# Mutating a nanobody against an AraC/XylS-type helix-turn-helix protein

The surface this nanobody covers is built from helices and short loops, with aromatic and aliphatic side chains lying among arginines, lysines and amides. It belongs to an HTH araC/xylS-type domain-containing protein from Niastella. All structures and binding effects described here are computed, not measured.

Target sequence: MNKDEPQPEADSANVDLIRSRLNNFMLQQQPFLKPHYKLKDLAEDLQMPLHQLSAFLNKRLGMHFTDYLNQFRIKYCEDLIKNEKPGKINMKDLVAKCGFHNRNTFTTAFKKFTGKTPSDYVRNRLYM

Starting nanobody: EVQLVESGGGLVQAGGSLRLSCVASGIDIGSYTMAWYRQPPGNERDWVATIYFSGSNYADSVKGRFTVSRDNAKNTLYLQMNSLEPEDTATYYCWDFFLVIWGQGTLVTVSS

Predicted complex (target, then binder):
Amino acid sequence: MNKDEPQPEADSANVDLIRSRLNNFMLQQQPFLKPHYKLKDLAEDLQMPLHQLSAFLNKRLGMHFTDYLNQFRIKYCEDLIKNEKPGKINMKDLVAKCGFHNRNTFTTAFKKFTGKTPSDYVRNRLYM
Amino acid sequence: EVQLVESGGGLVQAGGSLRLSCVASGIDIGSYTMAWYRQPPGNERDWVATIYFSGSNYADSVKGRFTVSRDNAKNTLYLQMNSLEPEDTATYYCWDFFLVIWGQGTLVTVSS
Repeated sequence: MNKDEPQPEADSANVDLIRSRLNNFMLQQQPFLKPHYKLKDLAEDLQMPLHQLSAFLNKRLGMHFTDYLNQFRIKYCEDLIKNEKPGKINMKDLVAKCGFHNRNTFTTAFKKFTGKTPSDYVRNRLYM
Repeated sequence: EVQLVESGGGLVQAGGSLRLSCVASGIDIGSYTMAWYRQPPGNERDWVATIYFSGSNYADSVKGRFTVSRDNAKNTLYLQMNSLEPEDTATYYCWDFFLVIWGQGTLVTVSS
């Protein structure tokens, strides 16, 4: 590899570097906001073999890709809610802005990572 | 400054139990996704368990024996380890999903 060190091969021993590269890409490029972003899209964006990326997520992060992706989406959603005026939050817009294409999937993910429904989370903002 | 400090490791006989703690300081991180990893001697860090706000997931090798939990008031993550085996010998680390930082680890040695 003729890039900046350290640049690991797809199955190299420098697993911490791969972890950092993955999270930096997610935070900088925010691909999770795309409603149909799939594991193969992430593999292509990282120029990493699909099987190696899948194994890394399952073995090193202990997360199925959907949970990994949705973790970033829900964090982004929480930040949107915290930064908006309480009366201006539209639930349908929130679902779409955070990369979800349906409300049921959004609600399930939101509960998993925050412990509250989106409606309860937003309502707590209105009365606080 | 943000720190993760693991403790509770030690020498234990096979079949025994230990409870590990990971205290976060510098920020309140108790509401987010956290995990336990372990590094057996001479090997890479392996994932052990993940805890979300609601729900948890475990590596197959520890399912039914280990339990991860969190006390948000104490900003502390726990790992209860039961039915310990010599193969569980490792340095155990806690990890925060978004901070991407590690603690110094706590050594668990399981003797036969």

Numbering is sequential along each chain, rather than following an antibody scheme. At the start, the binder's CDR2 lies along target residues 112–115, its Phe97 and Phe98 sit around target Gln71 and Phe72, and its framework meets target Arg19 and Arg60. Each mutant is compared with its parent, the best design so far. All mutations are in the binder.

## p.Tyr32Leu + p.Val100Gln

In this binder, p.Tyr32Leu + p.Val100Gln boosts predicted binding. In CDR3, Val100 only grazes target Ser20 and Asn23, whereas the longer Gln100 packs against Arg19 and Asn23, plausibly a better match for that polar patch. In CDR1, Tyr32 brushes target Lys75 and Glu78, while Leu32 makes no steady contact. Neither mutation is tested alone; both are carried forward.

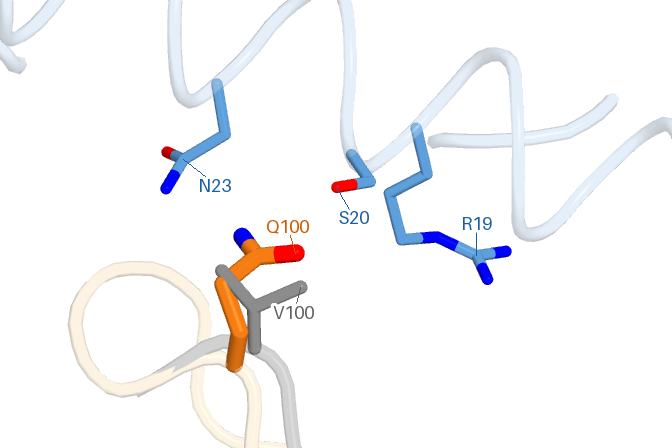
The p.Val100Gln site, with the old side chain gray, the new one orange, and target Arg19, Ser20 and Asn23 blue. Dashes in these pictures mark polar contacts in a single prediction; some don't hold up in repeat predictions, and the text doesn't count them.

## p.Ser31Pro + p.Phe97Leu

Carrying p.Ser31Pro + p.Phe97Leu, the modelled complex appears less stable than the parent's. Phe97 packs against target Met63, Tyr68, Gln71 and Phe72. Of these, Leu97 keeps only Phe72, although its backbone hydrogen-bonds to target Asn23. Pro31 gives up serine's packing on target Thr114. Losing the broad aromatic ring may explain part of the decline.

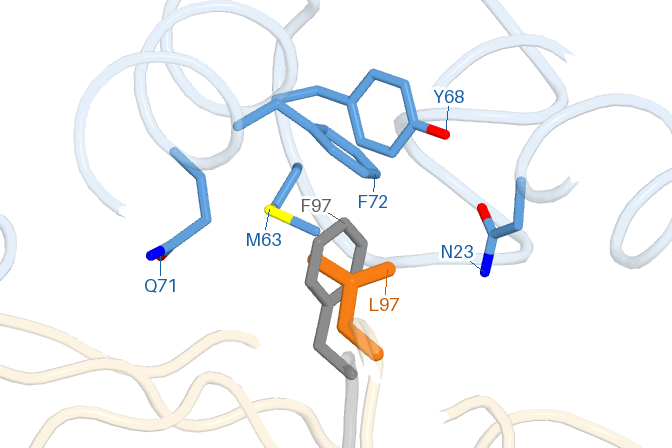
The p.Phe97Leu site with target Asn23, Met63, Tyr68, Gln71 and Phe72.

## p.Asn57Ser + p.Trp95Phe

For this binder, p.Asn57Ser + p.Trp95Phe is predicted to hinder binding. Ser57 preserves the hydrogen bond to the backbone of target Gly62, and Phe95, like tryptophan, packs on target Arg19. These contacts do little to explain the result, though elsewhere the binder loses packing on target Gln71 and Tyr68.

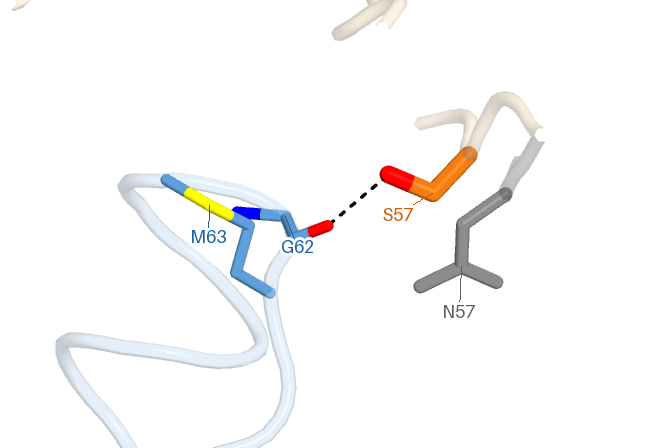
The p.Asn57Ser site with target Gly62 and Met63.

## p.Thr33Val + p.Phe53Gln

With p.Thr33Val + p.Phe53Gln in place, the binder is expected to bind about as well as the parent. Val33 trades threonine's hydrogen bond to target Gln71 for packing on Met63 and Phe113. Gln53 retains contact with target Phe113 and Thr114 and adds a backbone hydrogen bond with Lys112. Binder Thr50 and Asn57 lose their hydrogen bonds to the target backbone, so gains and losses may cancel. The parent stays.

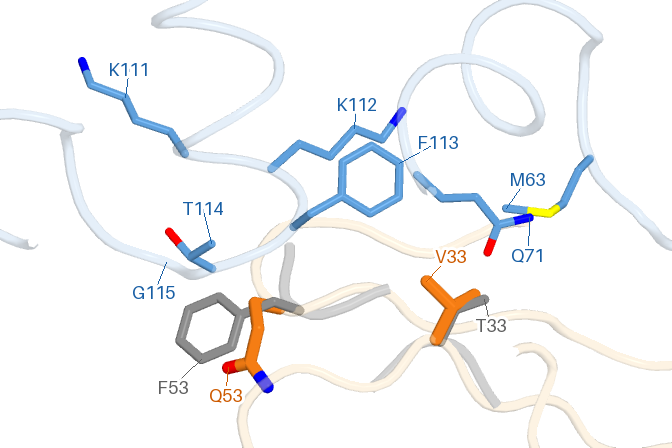
The p.Phe53Gln and p.Thr33Val sites with target Met63, Gln71 and residues 111–115.

## p.Gly30Asn + p.Phe53Gln

In the presence of p.Gly30Asn + p.Phe53Gln, predicted binding appears enhanced. Gln53 again pairs its backbone with target Lys112, and this time binder Asn57 keeps its hydrogen bond. Position 30 has no steady target contact before or after, so any contribution is probably indirect. The credit cannot be divided, and this mutant becomes the parent.

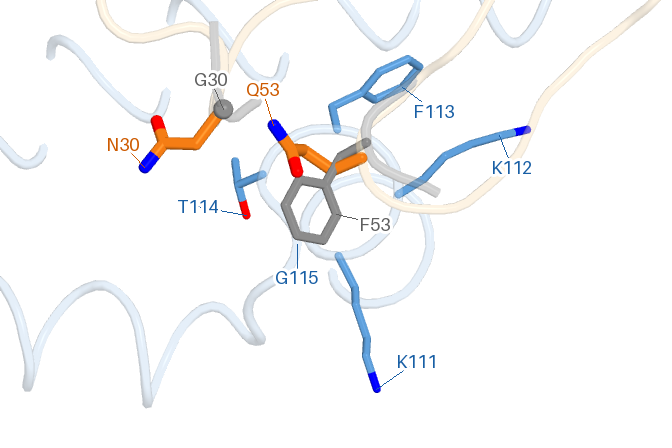
The p.Phe53Gln and p.Gly30Asn sites with target residues 111–115.

## p.Gln53Thr + p.Trp95Gln + p.Gln100Asn

What p.Gln53Thr + p.Trp95Gln + p.Gln100Asn does to predicted binding is weaken it greatly. Thr53 hydrogen-bonds to the backbone of target Phe113 instead of Lys112, and the shorter Asn100 contacts target Arg19 instead of Asn23. Gln95 hydrogen-bonds to Arg19, perhaps a poor substitute for an indole ring packed against the arginine.

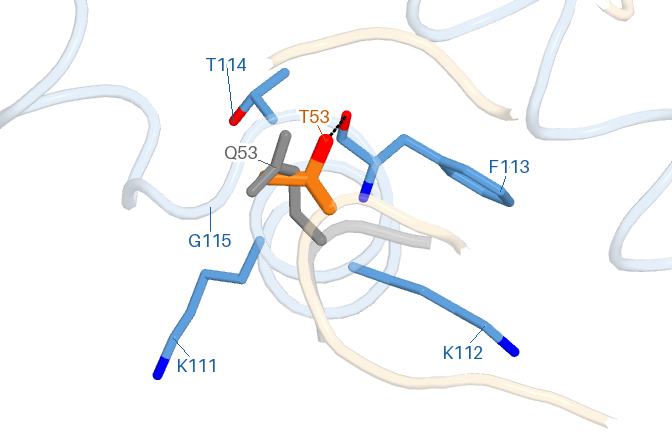
The p.Gln53Thr site with target residues 111–115.

## p.Ser31Asp + p.Thr50Asp + p.Trp95Arg

In this binder, p.Ser31Asp + p.Thr50Asp + p.Trp95Arg sharply reduces predicted binding. No reliable pose emerges, so explanations rest on the parent. Arg95 would face the like charge of target Arg19, Asp31 would approach acidic Glu78, and Asp50 would lie beside uncharged target residues 61–63.

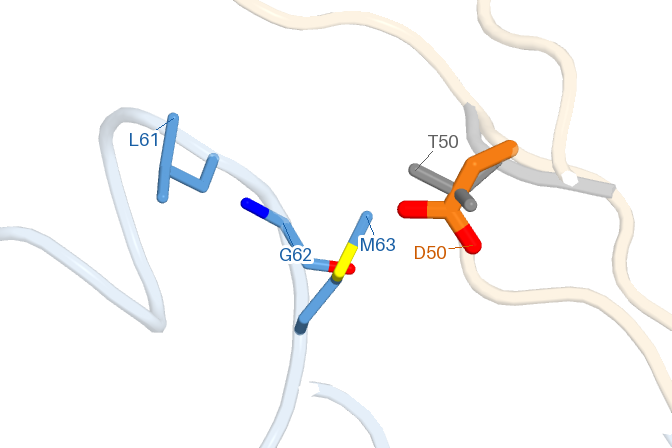
The p.Thr50Asp mutation overlaid on the parent's pose, with target Leu61, Gly62 and Met63.

## p.Thr50Asp + p.Ser54Asp

Carrying p.Thr50Asp + p.Ser54Asp, the modelled complex appears far less stable, and the binder's placement is again uncertain. In the parent, Ser54 packs on target Lys112 and pairs with its backbone. That lysine might seem to invite an acid, but any attraction may be outweighed by the cost of stripping water from the new carboxylates.

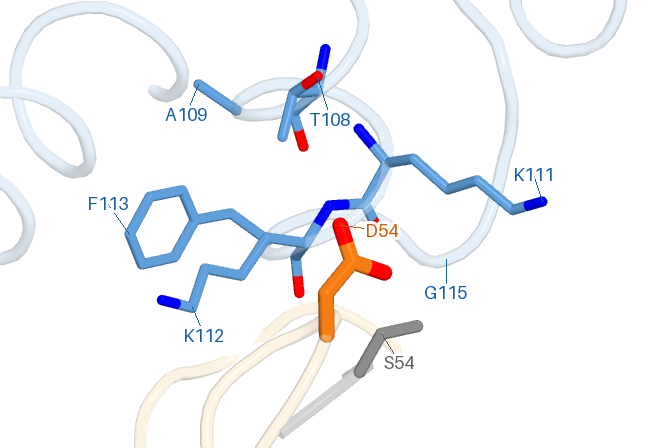
The p.Ser54Asp mutation overlaid on the parent's pose, with target Thr108, Ala109, Lys111, Lys112, Phe113 and Gly115.

## p.Gln53Lys + p.Phe98Tyr

For this binder, p.Gln53Lys + p.Phe98Tyr is predicted to hinder binding severely. Lys53 still packs on target Phe113 and Thr114 but loses the backbone bond with Lys112, and its charge may be unwelcome near the target's lysines. Tyr98 gains a hydrogen bond to the backbone of target Gln71 while losing contact with Phe72.

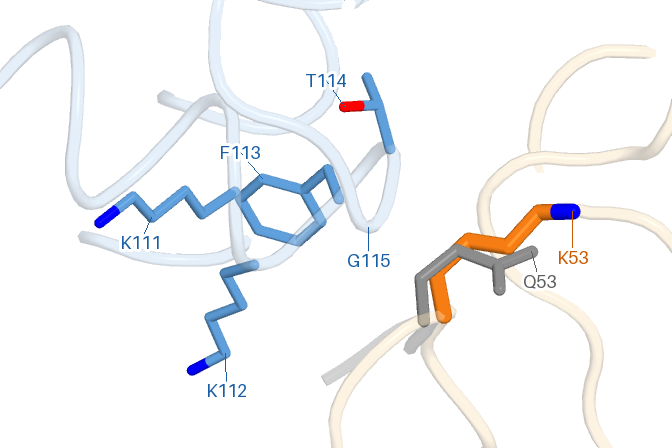
The p.Gln53Lys site with target residues 111–115.

## p.Ser31Gly + p.Tyr52His

With p.Ser31Gly + p.Tyr52His in place, the binder is expected to bind much worse. Tyr52 packs against target Asp67, Lys112 and Phe113; the smaller histidine merely skims the last two. Binder Gln53 and Ser54 also lose their backbone bonds with Lys112, suggesting that tyrosine helps seat CDR2. Position 31 has only faint contact either way, though glycine may loosen CDR1.

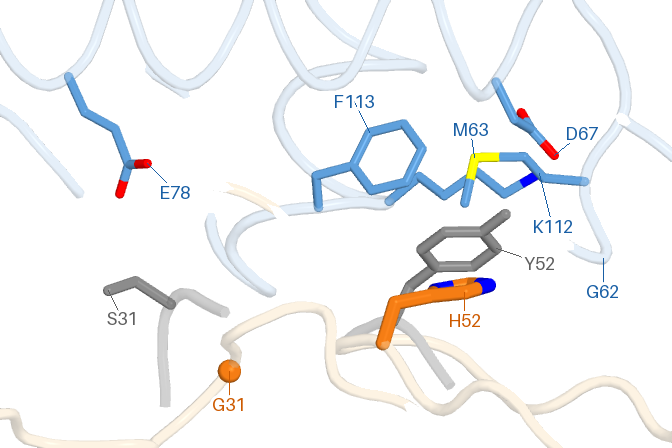
The p.Tyr52His and p.Ser31Gly sites with target Gly62, Met63, Asp67, Glu78, Lys112 and Phe113.

## p.Thr33Val + p.Ser54Val + p.Phe98Ile

In the presence of p.Thr33Val + p.Ser54Val + p.Phe98Ile, predicted binding appears enhanced. Val33 replaces a hydrogen bond to target Gln71 with packing on Met63, Gln71 and Phe113. Val54 keeps the backbone bond with target Lys112. Ile98 retains target Lys75 but releases Gln71 and Phe72, while binder Leu32 now settles against Lys75 and Phe113.

A snugger hydrophobic fit for CDR1 is a plausible explanation, but Val33 appeared earlier in a neutral mutant and cannot take sole credit. All three mutations are carried forward.

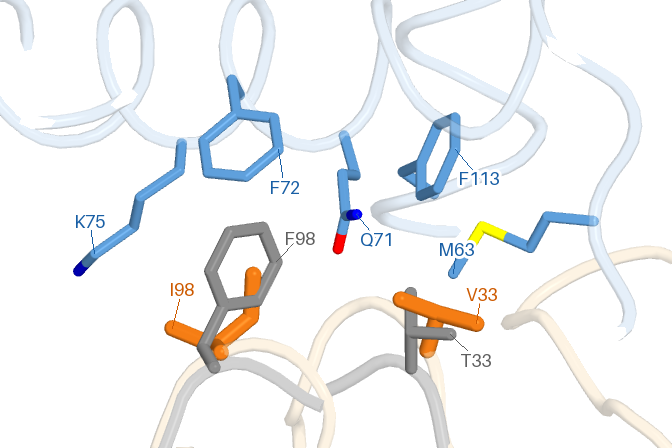
The p.Thr33Val and p.Phe98Ile sites with target Met63, Gln71, Phe72, Lys75 and Phe113.

## p.Leu32Ile + p.Thr50Met + p.Tyr52Lys

What p.Leu32Ile + p.Thr50Met + p.Tyr52Lys does to predicted binding is weaken it drastically, leaving no dependable pose. In the new parent, Leu32 packs on target Ile74, Lys75 and Phe113, Thr50 hydrogen-bonds to the Gly62 backbone, and Tyr52 hydrogen-bonds to Asp67. The mutations respectively move a branch point, remove a hydroxyl and discard a ring; any could be responsible.

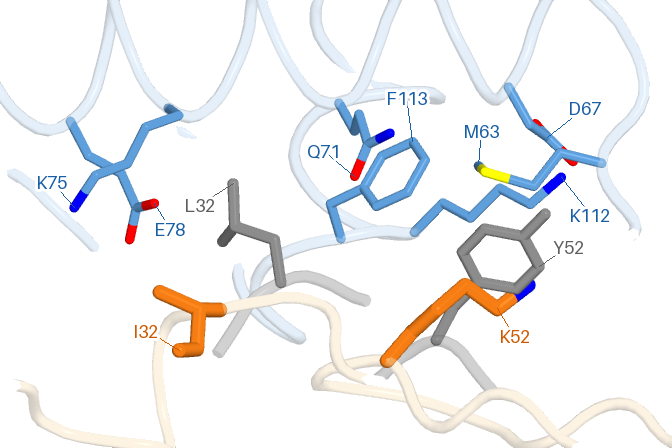
The p.Tyr52Lys and p.Leu32Ile sites with target Met63, Asp67, Gln71, Lys75, Glu78, Lys112 and Phe113.

## p.Thr50Asp + p.Ile98Tyr

In this binder, p.Thr50Asp + p.Ile98Tyr greatly reduces predicted binding, and no convincing pose is found. Unlike threonine, aspartate cannot ordinarily donate a side-chain hydrogen bond to target Gly62. Every mutant carrying Asp50 has lacked a reliable pose, which casts suspicion on it, although Tyr98 may also disturb the packing on target Lys75.

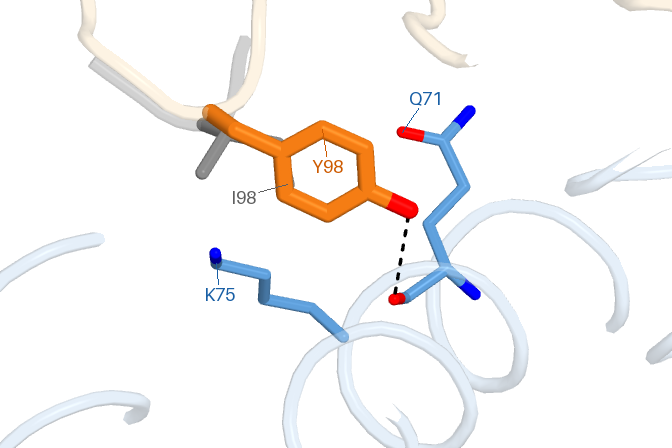
The p.Ile98Tyr site with target Gln71 and Lys75.

## p.Ile98Met + p.Gln100Lys

Carrying p.Ile98Met + p.Gln100Lys, the modelled complex appears far less stable. Met98 loses isoleucine's hold on target Lys75, and Lys100 only brushes target Asn23. Binder Trp102 also leaves target Arg19. Greater side-chain flexibility and a positive charge near that arginine may both contribute.

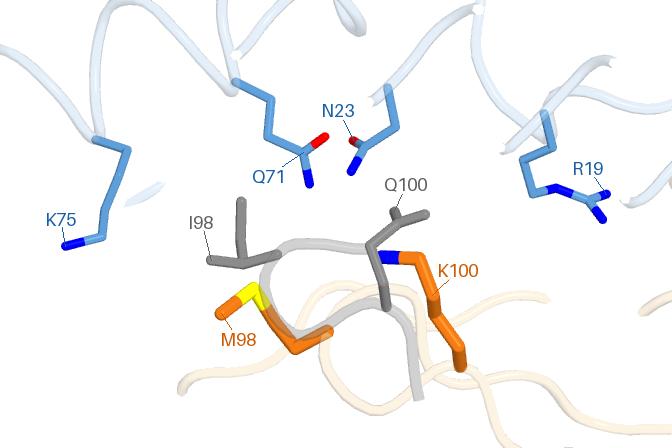
The p.Ile98Met and p.Gln100Lys sites with target Arg19, Asn23, Gln71 and Lys75.

## p.Leu32Pro + p.Gln100Arg

For this binder, p.Leu32Pro + p.Gln100Arg is predicted to hinder binding. Arg100 maintains packing on target Asn23, but the compact Pro32 keeps only Phe113, losing Ile74 and Lys75. Binder Val33 and Ile98 also lose contact with target Gln71 and Lys75, respectively, suggesting a looser fit along this helix.

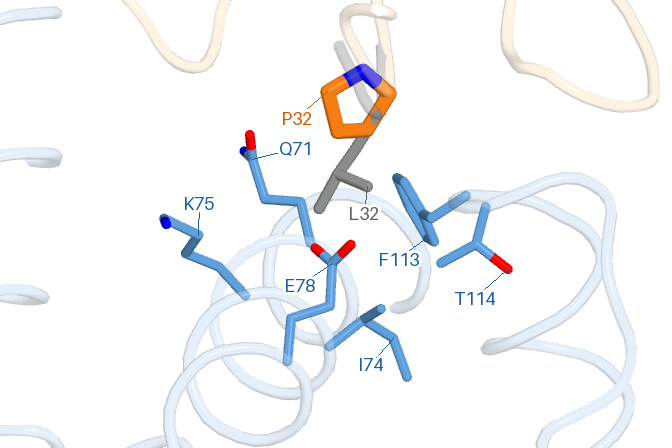
The p.Leu32Pro site with target Gln71, Ile74, Lys75, Glu78, Phe113 and Thr114.

## p.Leu32Phe + p.Phe97Leu + p.Gln100Arg

With p.Leu32Phe + p.Phe97Leu + p.Gln100Arg in place, the binder is expected to bind much worse. Phe32 keeps leucine's contacts and adds target Glu78 and Thr114. However, Leu97 abandons target Leu61 and Met63 for Gln71, and Arg100 leaves Asn23 to graze Leu27. Broader contact at one position does not guarantee a better interface.

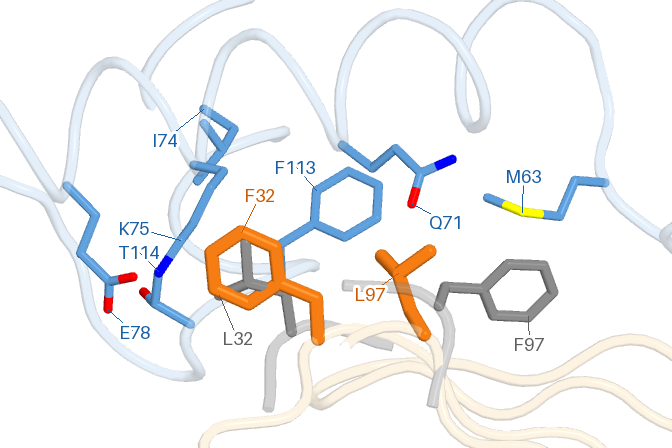
The p.Leu32Phe and p.Phe97Leu sites with target Met63, Gln71, Ile74, Lys75, Glu78, Phe113 and Thr114.

## p.Tyr52Arg + p.Ile98Pro

In the presence of p.Tyr52Arg + p.Ile98Pro, predicted binding appears greatly diminished, with no trustworthy pose. Arginine could in principle pair with target Asp67, but it would replace tyrosine's packing on Lys112 with a like charge. Proline may reshape CDR3 where Ile98 meets target Lys75.

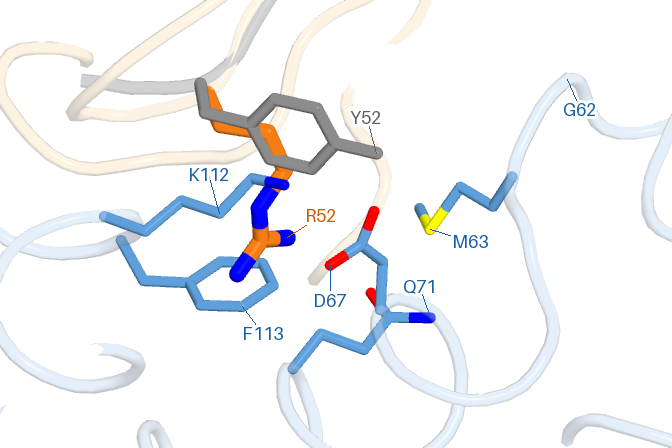
The p.Tyr52Arg mutation overlaid on the parent's pose, with target Gly62, Met63, Asp67, Gln71, Lys112 and Phe113.

## p.Tyr52Asn + p.Phe97Tyr

What p.Tyr52Asn + p.Phe97Tyr does to predicted binding is weaken it sharply; the pose is unresolved. Asparagine is probably too short to span target Asp67, Lys112 and Phe113 as Tyr52 does. Tyr97 would bring a hydroxyl to the nonpolar contact with target Leu61 and Met63.

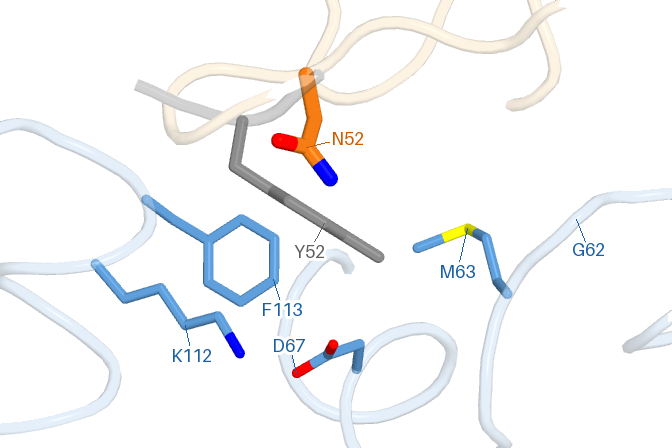
The p.Tyr52Asn site with target Gly62, Met63, Asp67, Lys112 and Phe113.

## p.Val33Leu + p.Val54Ile

In this binder, p.Val33Leu + p.Val54Ile greatly reduces predicted binding. Leu33 touches the same target residues as valine, and Ile54 keeps its backbone bond while adding packing on target Lys111 and Gly115. Yet binder Leu32 loses target Lys75 and Phe113, and binder Tyr37 loses its bond to the Leu61 backbone. The extra bulk may displace neighbors.

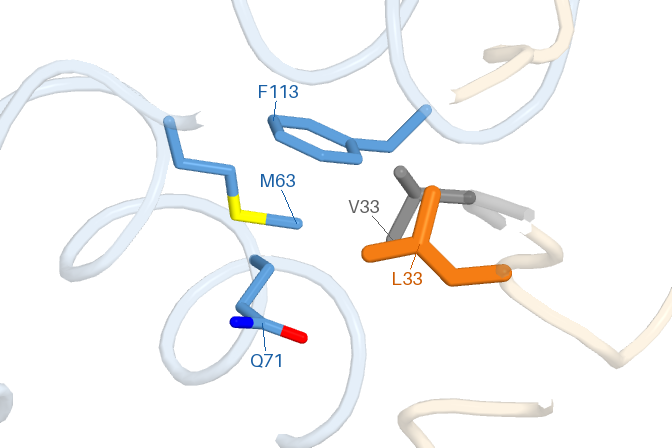
The p.Val33Leu site with target Met63, Gln71 and Phe113.

## The resulting design

The best design carries p.Gly30Asn + p.Tyr32Leu + p.Thr33Val + p.Phe53Gln + p.Ser54Val + p.Phe98Ile + p.Val100Gln. It is predicted to bind far better than the starting nanobody, through a confidently modelled interface.

Final nanobody: EVQLVESGGGLVQAGGSLRLSCVASGIDINSLVMAWYRQPPGNERDWVATIYQVGSNYADSVKGRFTVSRDNAKNTLYLQMNSLEPEDTATYYCWDFILQIWGQGTLVTVSS

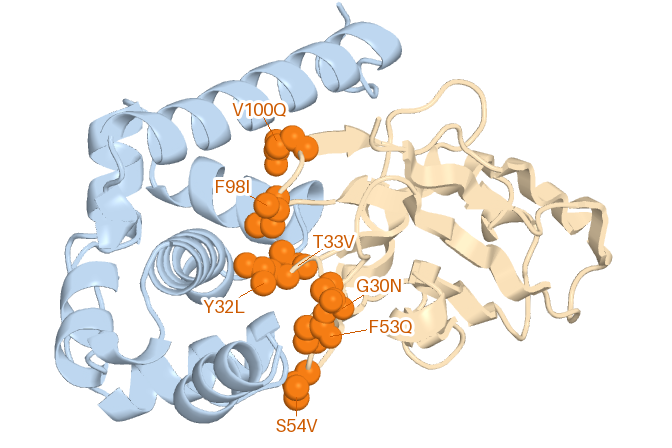
The whole final complex, with the target pale blue, the binder pale orange and side chains that differ from the start as orange spheres.

## What this target wants from a binder

The predictions favor closely fitting hydrophobic side chains around target Met63, Ile74, Lys75 and Phe113: leucine at binder position 32, valine at 33, phenylalanine at 97 and isoleucine at 98. In CDR2, they favor Thr50 bonding to the target's Gly62 backbone, Tyr52 spanning Asp67, Lys112 and Phe113, and Gln53 and Val54 pairing their backbones with Lys112. Binder Trp95 and Trp102 cover target Arg19, and neutral Gln100 rests on Asn23. Framework residues Tyr37, Glu44 and Trp47, never mutated here, engage target residues 60–62.

The predictions disfavor aspartate at binder position 50, replacement of the aromatic residues at 52, 95 or 97, positive charge at 53 or 100, and enlarging 33 and 54 together. Because mutations are always made in groups, each of these preferences remains an inference.